Scientist: Two sequences are on the table. The target is a ubiquitin-like domain-containing protein from Thermoplasmata, possibly one domain of a longer chain: MRIRIVNTLDGGEITAEMEPGDSAGDVIVFAAQYWKKDRSAFIMRVGNRLIPESATLSEAGVADGDSVELVPDPQGG
The starting binder is a 90-residue minibinder, and it serves as the first reference: MEELASTVIAEGMLLVDIYRNRAKKTFRVEISLIEDEVKEMEFEVESSDQYVEKFREAAEGSGLLKNNGLNEPSVMYAVFRALRRLEAEQ

Backbone model:
């Protein structure tokens, strides 16, 4: 399924083909590398919900053509 | 080197072969066009944690993705996912 990944920290975005069974955690690890951030820089948000890293994209309600947002971790570091 | 995975991605356009180098404790990734089987991109990584930088270096030297109109983030993520799964099996 084709998903838009939005980096709310830097304002960038990418579109990538992903699988419904992929975990939010794996997507975050990938995105952190893509934008040269530490993996703790991001939490995944879908709509108004923060998504646990162990949840799959399908469990988070993400479908083809949807967007997911990567937001700053309030704990930051 | 031990072959761990051979998979087809990008709607049948690319073949991805992943090998384990047990001596160096690395993964070797080779990406080729399925039609001609010429290896166009290759790189090694210790883990999926340093993967994207290595992919970008190989892609800049190759032209494989640009010359074939492929979406780089999609190809990059597909290979990343394969690496993550193989790591979980180690």
Where do they meet?

Colleague: On the target, the site centres on helical residues D26, V27, V29, F30, Q33, Y34 and R39. Around them lie strand residues R2, I14, T15, A16, E17 and M18, plus E19, D22 and K36 in loops. It is a greasy patch with acidic residues at its edge. The binder covers it with two helices. On helix 1, the backbones of S48, Y51 and V52 hydrogen-bond to target Q33, D49 pairs with target R39, and R56 reaches target Y34. On helix 3, P73, S74, M76, Y77, F80, R81 and R84 cover the rest. Everything here is computed: a model generated the interfaces, and scoring them gave the predicted effects on binding, so nothing has been measured.

Scientist: The first candidate is D49E/R56E/F80L/R81E, two mutations on each helix. How would you categorise it: affinity-enhancing, reducing or neutral?

Colleague: Affinity-reducing, by a large predicted margin, so the reference stays. In the reference, D49 pairs with target R39, R56 hydrogen-bonds to the backbone of target Y34, F80 rests on target D26, V29 and F30, and R81 pairs with target D22. The model finds no dependable interface for the candidate. One likely factor is R81E, which puts a negative charge near target E19 and D22, but the four mutations can't be separated.

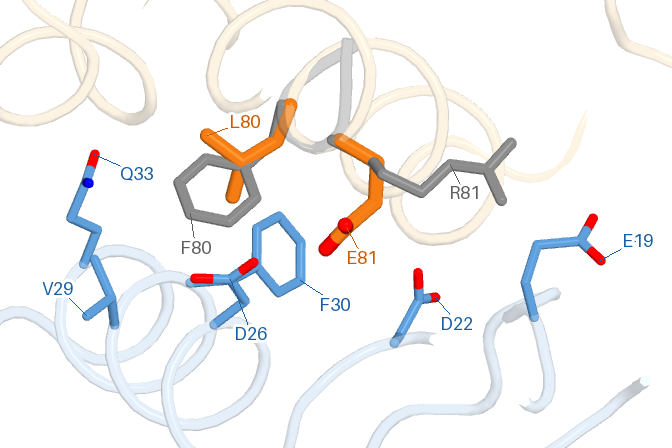
F80L and R81E laid onto the earlier design's pose, with the old side chains in gray, the new ones in orange, and target E19, D22, D26, V29, F30 and Q33 in blue. Dashes in these pictures mark polar contacts in a single prediction; the discussion ignores those that don't recur across predictions.

Scientist: Next is S48L/D49E/R56K/F80R. Gain, loss or neutral?

Colleague: A predicted loss, plain rather than extreme, and the reference stays. L48 keeps its backbone bond to target Q33, but E49 no longer pairs with target R39. K56 still lies against target Y34 without the hydrogen bond. R80 bonds to target Q33 and touches target F30, giving up target D26 and V29. V52 also loses its contact with target F30 and its bond to target Q33. Swapping an aromatic ring for a charged chain over a greasy patch probably costs something, though the blame is shared.

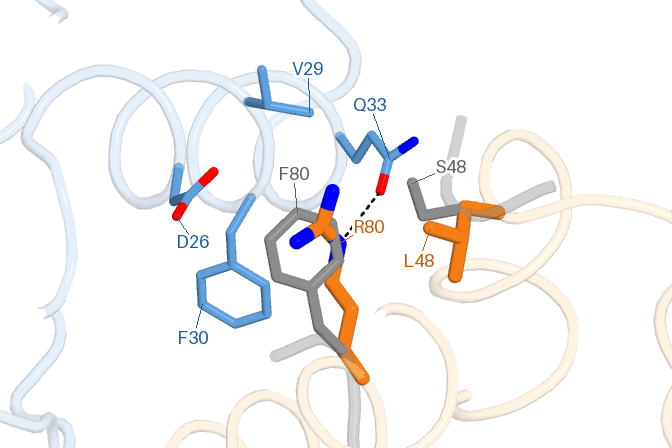
F80R and S48L, with target D26, V29, F30 and Q33.

Scientist: V29I is a single mutation on a binder strand. Would it disrupt binding?

Colleague: No, it is predicted to improve binding, and V29I becomes the new reference. The contacts don't explain why. Binder residue 29 has no steady contact with the target before or after, and the only listed change is that F80 loses its contact with target D26. A slightly larger greasy side chain may help the binder's own packing, but that is a guess.

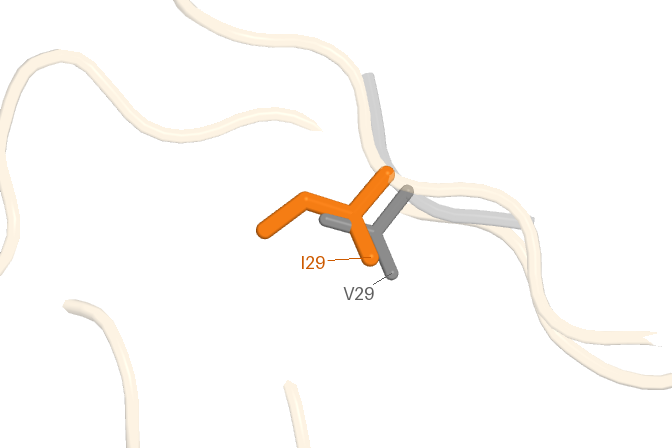
V29I, with no target residue close enough to be drawn.

Scientist: On that background comes S48L/N71L/M76F/R84V. Which should bind more tightly, this or the reference?

Colleague: The reference, by a wide predicted margin, so it stays. There, M76 covers target F30 and Y34, R84 pairs with target D26, and N71, in a loop, just grazes target T15 and A16. The candidate gives no interface the model trusts. Valine at 84 cannot pair with target D26, which may contribute, but any of the four could be responsible.

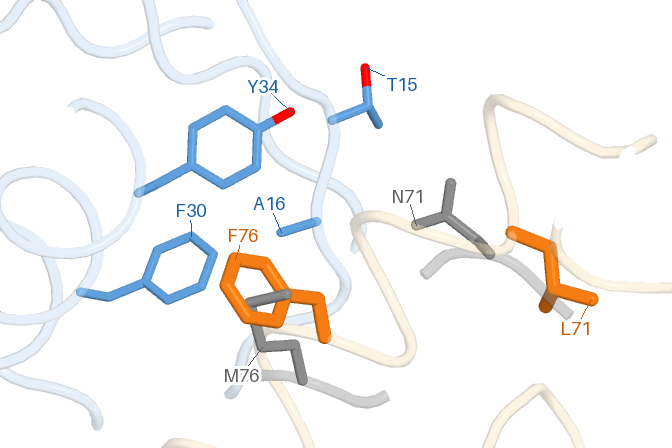
M76F and N71L, with target T15, A16, F30 and Y34.

Scientist: R20Q/E37G/Y51I/Y77F changes two residues away from the target and two on the interface helices. How do you categorise it?

Colleague: Affinity-enhancing, as predicted, and all four mutations carry into the new reference. Residues 20 and 37 touch nothing on the target in either version. I51 keeps the backbone bond to target Q33. F77 loses tyrosine's hydrogen bond to target D22 but still covers target M18, D22 and F30, and adds V27. V52 and P73 now reach target Y34 as well. A plain ring may suit this greasy pocket better than one with a hydroxyl, but Y77F was not tried alone.

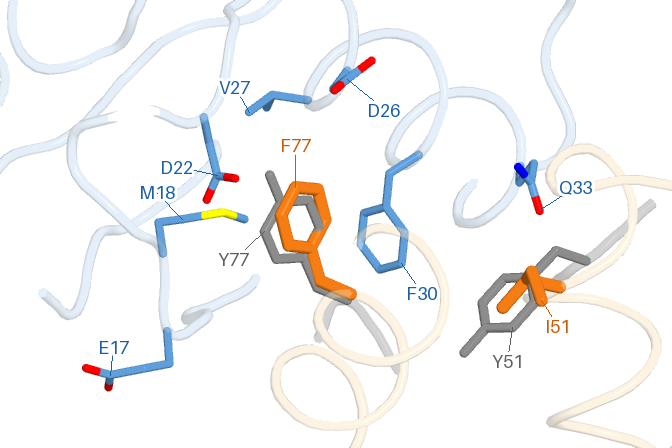
Y77F and Y51I, with target E17, M18, D22, D26, V27, F30 and Q33.

Scientist: Q50N/F77L/R84Q/R85H falls mostly on helix 3. Gain, loss or neutral?

Colleague: Loss, and a large one in the predictions; the reference stays. L77 keeps target M18 and F30 but drops D22 and V27. Q84 holds target D26 by a hydrogen bond instead of a salt bridge, and H85 loses the salt bridge R85 made with target E19. R81 loses its own pairing with E19 too, gaining a bond to the backbone of target E17. N50 grazes target Q33 much as Q50 did. Weaker positive charge facing acidic residues is a plausible reason, alongside the smaller side chain at 77.

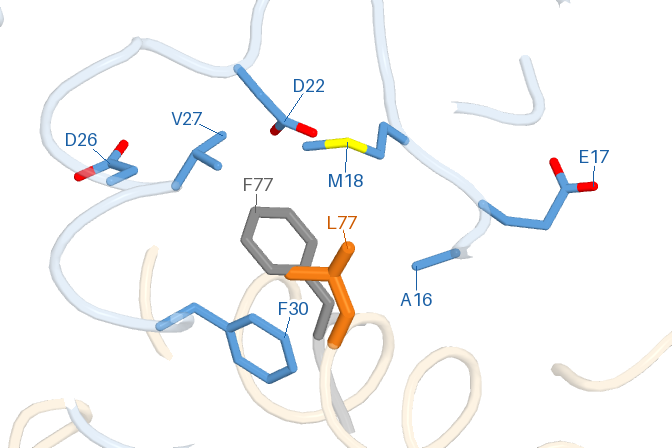
F77L, with target A16, E17, M18, D22, D26, V27 and F30.

Scientist: Would I51T/P73T/F80E/R84D disrupt binding?

Colleague: Yes, severely, according to the predictions, and the reference is kept. It has P73 against target I14 and Y34, F80 on target D26, V29 and F30, and R84 paired with target D26. With the mutations, the model can't place the binder reliably. E80 and D84 would bring negative charge towards target D26, so repulsion is a reasonable suspicion, though not one this group can isolate.

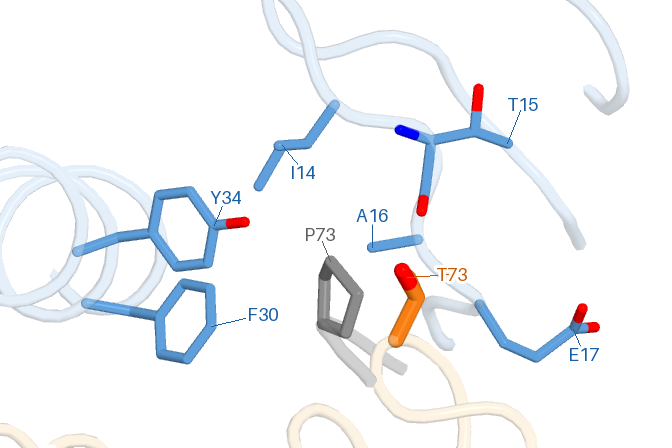
P73T laid onto the earlier design's pose, with target I14, T15, A16, E17, F30 and Y34.

Scientist: Compare S48M/M76A/F77I/R81Q with the reference. Which is tighter?

Colleague: The reference, again by a large predicted margin, so nothing changes hands. A76 loses target Y34, and I77 loses D22 and V27 while picking up A16. Q81 keeps a hydrogen bond to target D22 but no salt bridge to D22 or E19. M48 holds its backbone bond to target Q33, while I51 loses its own. New salt bridges, E11 to target R2 and R85 to target D22, don't rescue it. Less greasy coverage from the smaller side chain at 76 may be part of the cause.

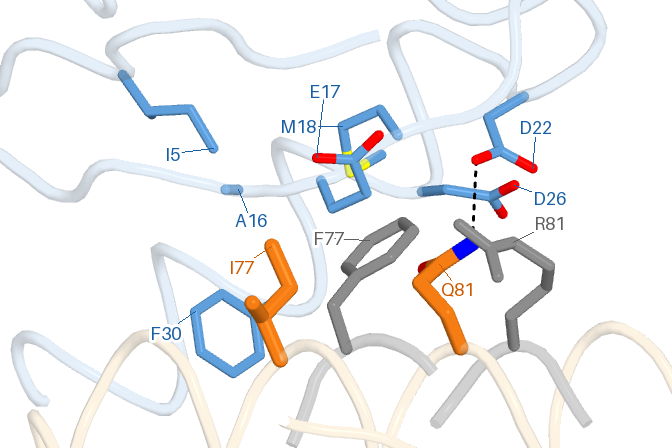
F77I and R81Q, with target I5, A16, E17, M18, D22, D26 and F30.

Scientist: S74N stands alone, at the start of helix 3. Which category?

Colleague: Affinity-reducing in the predictions, by a plain amount, so S74 stays. Since nothing else changes, the effect belongs to this mutation. Both side chains hydrogen-bond to the backbone of target E17, but N74 leans on target A16 instead of E17. R81 and R85 gain polar contacts, and F77 loses target V27. Perhaps the bulkier asparagine fits less neatly, but the contact list doesn't settle it.

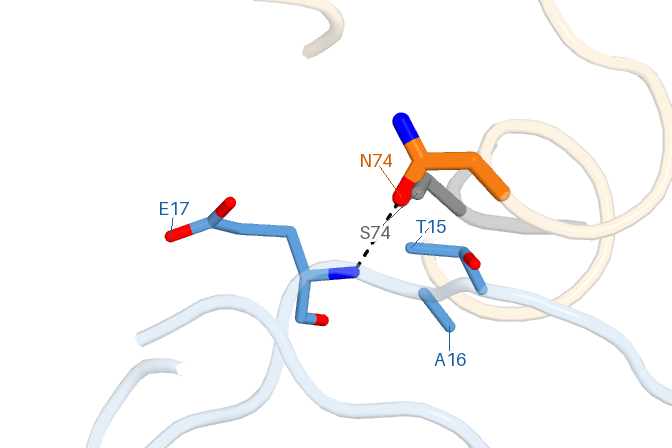
S74N, with target T15, A16 and E17.

Scientist: V52A/R56N/F77V/F80S trims four contact residues at once. Gain, loss or neutral?

Colleague: Loss, predicted to be large, and the reference stays. Its V52 touches target F30, Q33 and Y34, R56 bonds to the backbone of Y34, and F77 and F80 cover the greasy patch between them. The candidate has no interface worth reading in detail. Removing both aromatic rings from a greasy surface is the likeliest problem, but the group can't prove it.

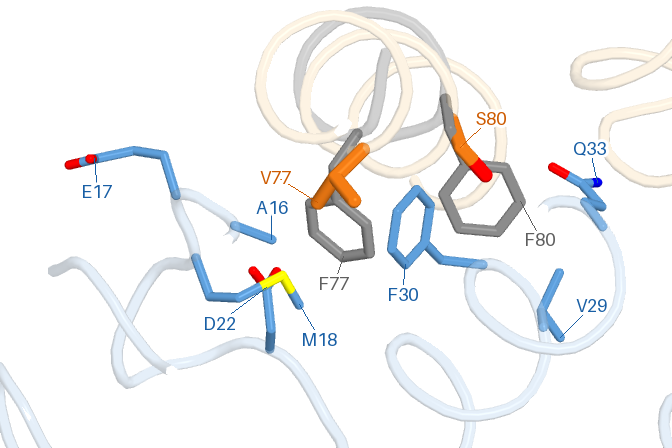
F77V and F80S, with target A16, E17, M18, D22, V29, F30 and Q33.

Scientist: Would R56G/P73L/F77M/R81N disrupt binding?

Colleague: Yes, heavily, as modelled, and the reference is retained. Leucine and methionine are still greasy, yet the model reaches no convincing interface. G56 has no side chain to bond to target Y34, and N81 has no charge to pair with target E19 and D22. Those lost polar links could matter, though all four mutations share the result.

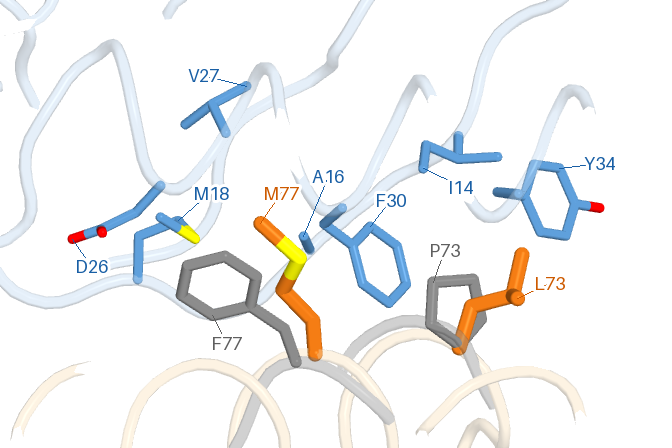
F77M and P73L, with target I14, A16, M18, D26, V27, F30 and Y34.

Scientist: R56I/S74G/R81Y/R85Y removes three arginines. Which binds more tightly, this or the reference?

Colleague: The reference is predicted to, by a wide margin, and it stays. There, R81 pairs with target E19 and D22, R85 pairs with E19, and the S74 side chain bonds to the backbone of target E17. The candidate leaves the model without a credible placement. Tyrosine can't replace arginine's positive charge beside acidic residues, which probably hurts.

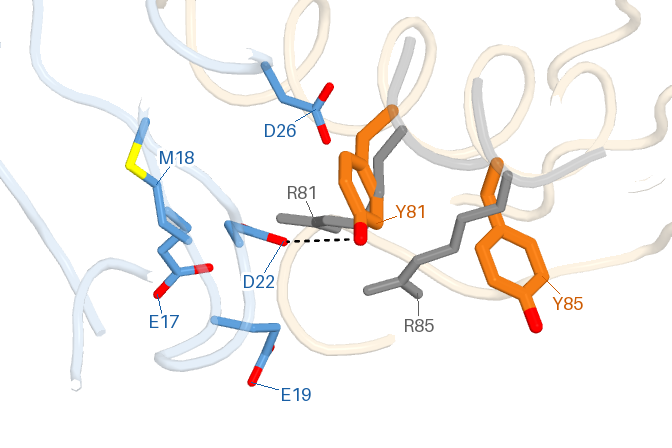
R81Y and R85Y, with target E17, M18, E19, D22 and D26.

Scientist: N68H, alone on the short helix 2. How is it categorised?

Colleague: Affinity-neutral: predicted binding is about the same, and the reference keeps N68. Neither side chain has a steady contact with the target, which fits the result.

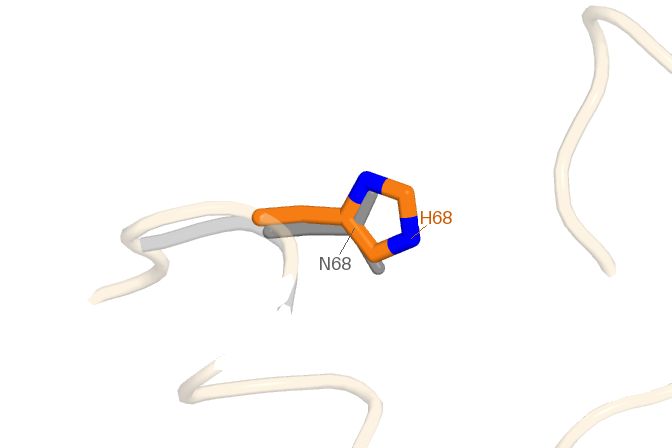
N68H, with no target residue close enough to be drawn.

Scientist: E44T/I51L/R56H/E89Q. Gain, loss or neutral?

Colleague: Neutral in the predictions, so the reference is unchanged. Residues 44 and 89 don't touch the target, and L51 keeps the backbone bond to target Q33. The surprise is H56, which loses every steady contact R56 had with target Y34. R56 also sits near the like-charged target K36, so losing it may bring some relief, but a companion mutation could equally be compensating.

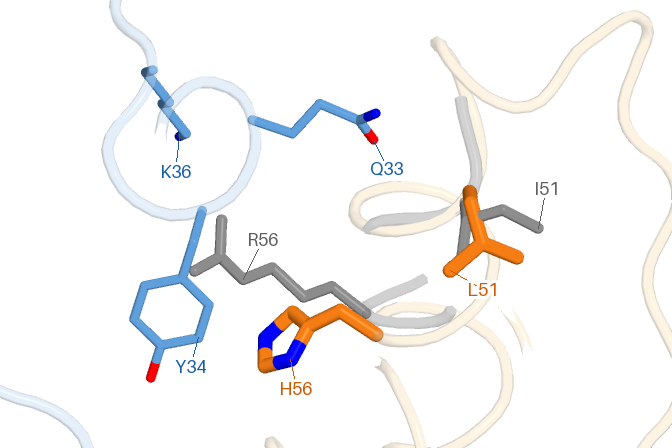
R56H and I51L, with target Q33, Y34 and K36.

Scientist: S32A is a single mutation on a binder strand. Does it disrupt binding?

Colleague: No, predicted binding looks undisturbed, and S32 stays in the reference. The residue has no steady contact with the target in either form, so a small change there has little to act on.

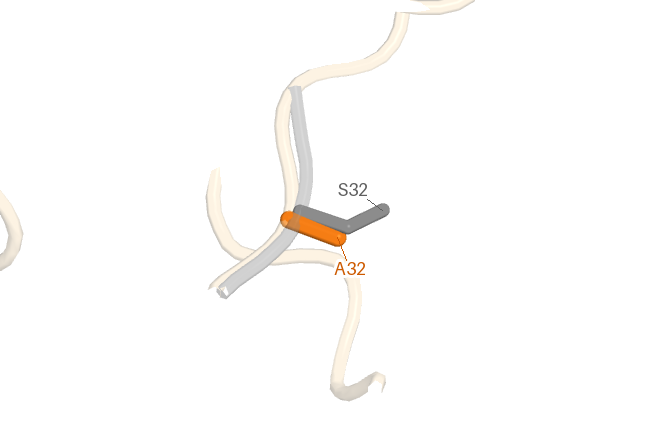
S32A, with no target residue close enough to be drawn.

Scientist: Compare T7S/V38A/D49N/P73V with the reference. Which is tighter?

Colleague: Neither; they are predicted to be about equal, and the reference stands. V73 keeps target I14 and Y34 and adds F30, so one greasy side chain stands in for another. In this reference's pose, D49 merely grazes target V29 and Q33, and N49 does the same. Residues 7 and 38 are off the interface. R84 does lose its packing on target D26, with no visible penalty.

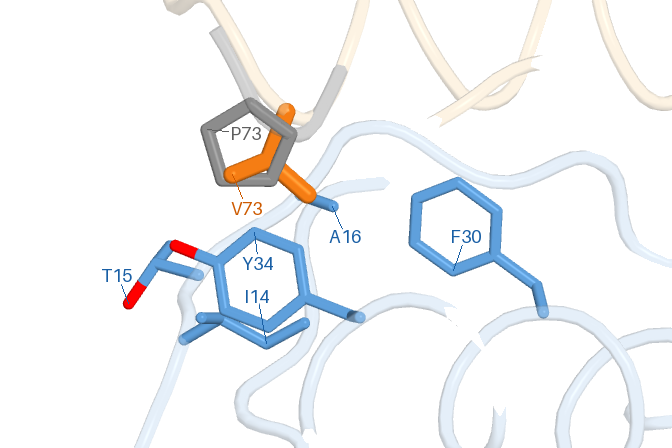
P73V, with target I14, T15, A16, F30 and Y34.

Scientist: I51L now comes by itself. Which category?

Colleague: Affinity-neutral, as predicted, so I51 remains. The bond to target Q33 comes from the backbone, which probably explains why the two side chains are interchangeable. Some neighbours shift: F77 gains target D26, V52 loses Y34, and R84 loses its packing on D26 and V29.

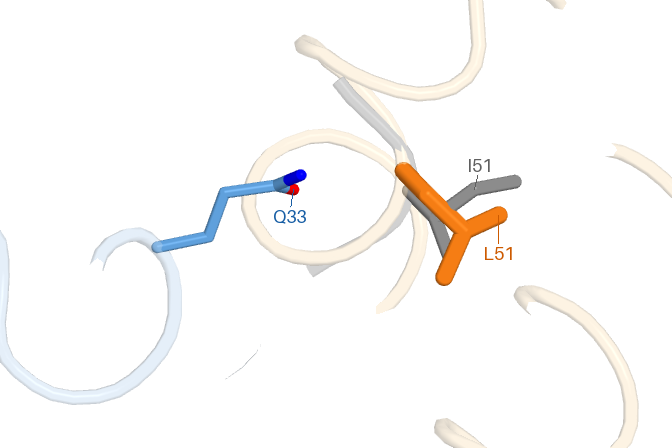
I51L, with target Q33.

Scientist: And S6A/M13K/I51A/V79I: gain, loss or neutral?

Colleague: A predicted gain, so all four mutations enter the reference. Residues 6, 13 and 79 have no steady contact with the target, and A51 only grazes target Q33, without the backbone bond. Elsewhere, E11 now pairs with target R2 and F80 reaches Q33, while V52 loses Y34 and R84 loses V29. The new salt bridge may help, but the group doesn't show which mutation matters.

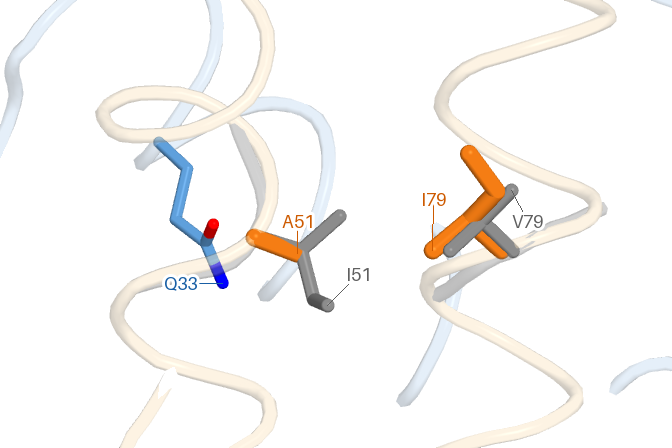
I51A and V79I, with target Q33.

Scientist: So which design is the overall best?

Colleague: This last one, predicted to bind far better than the start, with a confidently modelled interface: MEELAATVIAEGKLLVDIYQNRAKKTFRIEISLIEDGVKEMEFEVESSDQAVEKFREAAEGSGLLKNNGLNEPSVMFAIFRALRRLEAEQ

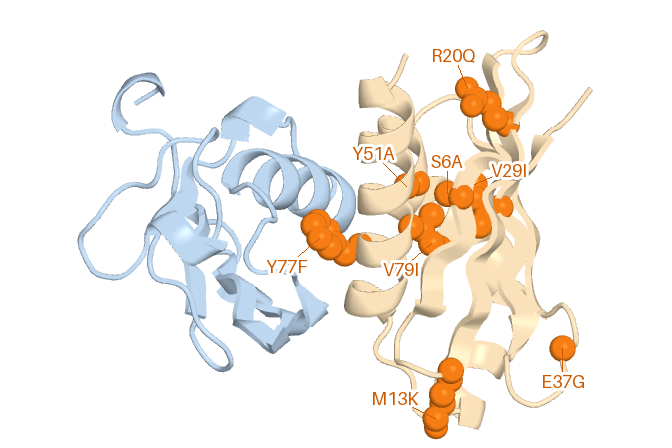
The whole final complex, with the target in pale blue, the binder in pale orange, and the side chains that differ from the start as orange spheres.

Scientist: What does this target want from a binder?

Colleague: The predictions favor aromatic rings at 77 and 80, over target M18, V27, V29 and F30. Phenylalanine came in at 77 with a winning group, and every group that put something else at either position lost. M76 belongs to the same greasy surface: phenylalanine and alanine there both appeared in losing groups. At 73, proline or valine seems acceptable, while threonine and leucine fell in failed groups.

Around that core, keep positive charge facing the target's acidic residues: R81 and R85 towards E19 and D22, R84 towards D26. Every group replacing any of them lost, and acidic replacements look especially risky. Keep the small serine at 74, the one contact position where a single mutation showed a clear predicted cost.

Helix 1 is more mixed. V52 was replaced only once, in a failed group. R56 looks useful, yet histidine was tolerated in one group. D49N was tolerated too, while D49E appeared only in losing groups. Position 51 accepts isoleucine or leucine, and alanine sits in the best design.

Avoid stripping several contacts at once. Most large predicted losses came from groups, so these remain leanings, not proven rules for each residue. Positions off the interface are worth trying as well: V29I helped without touching the target.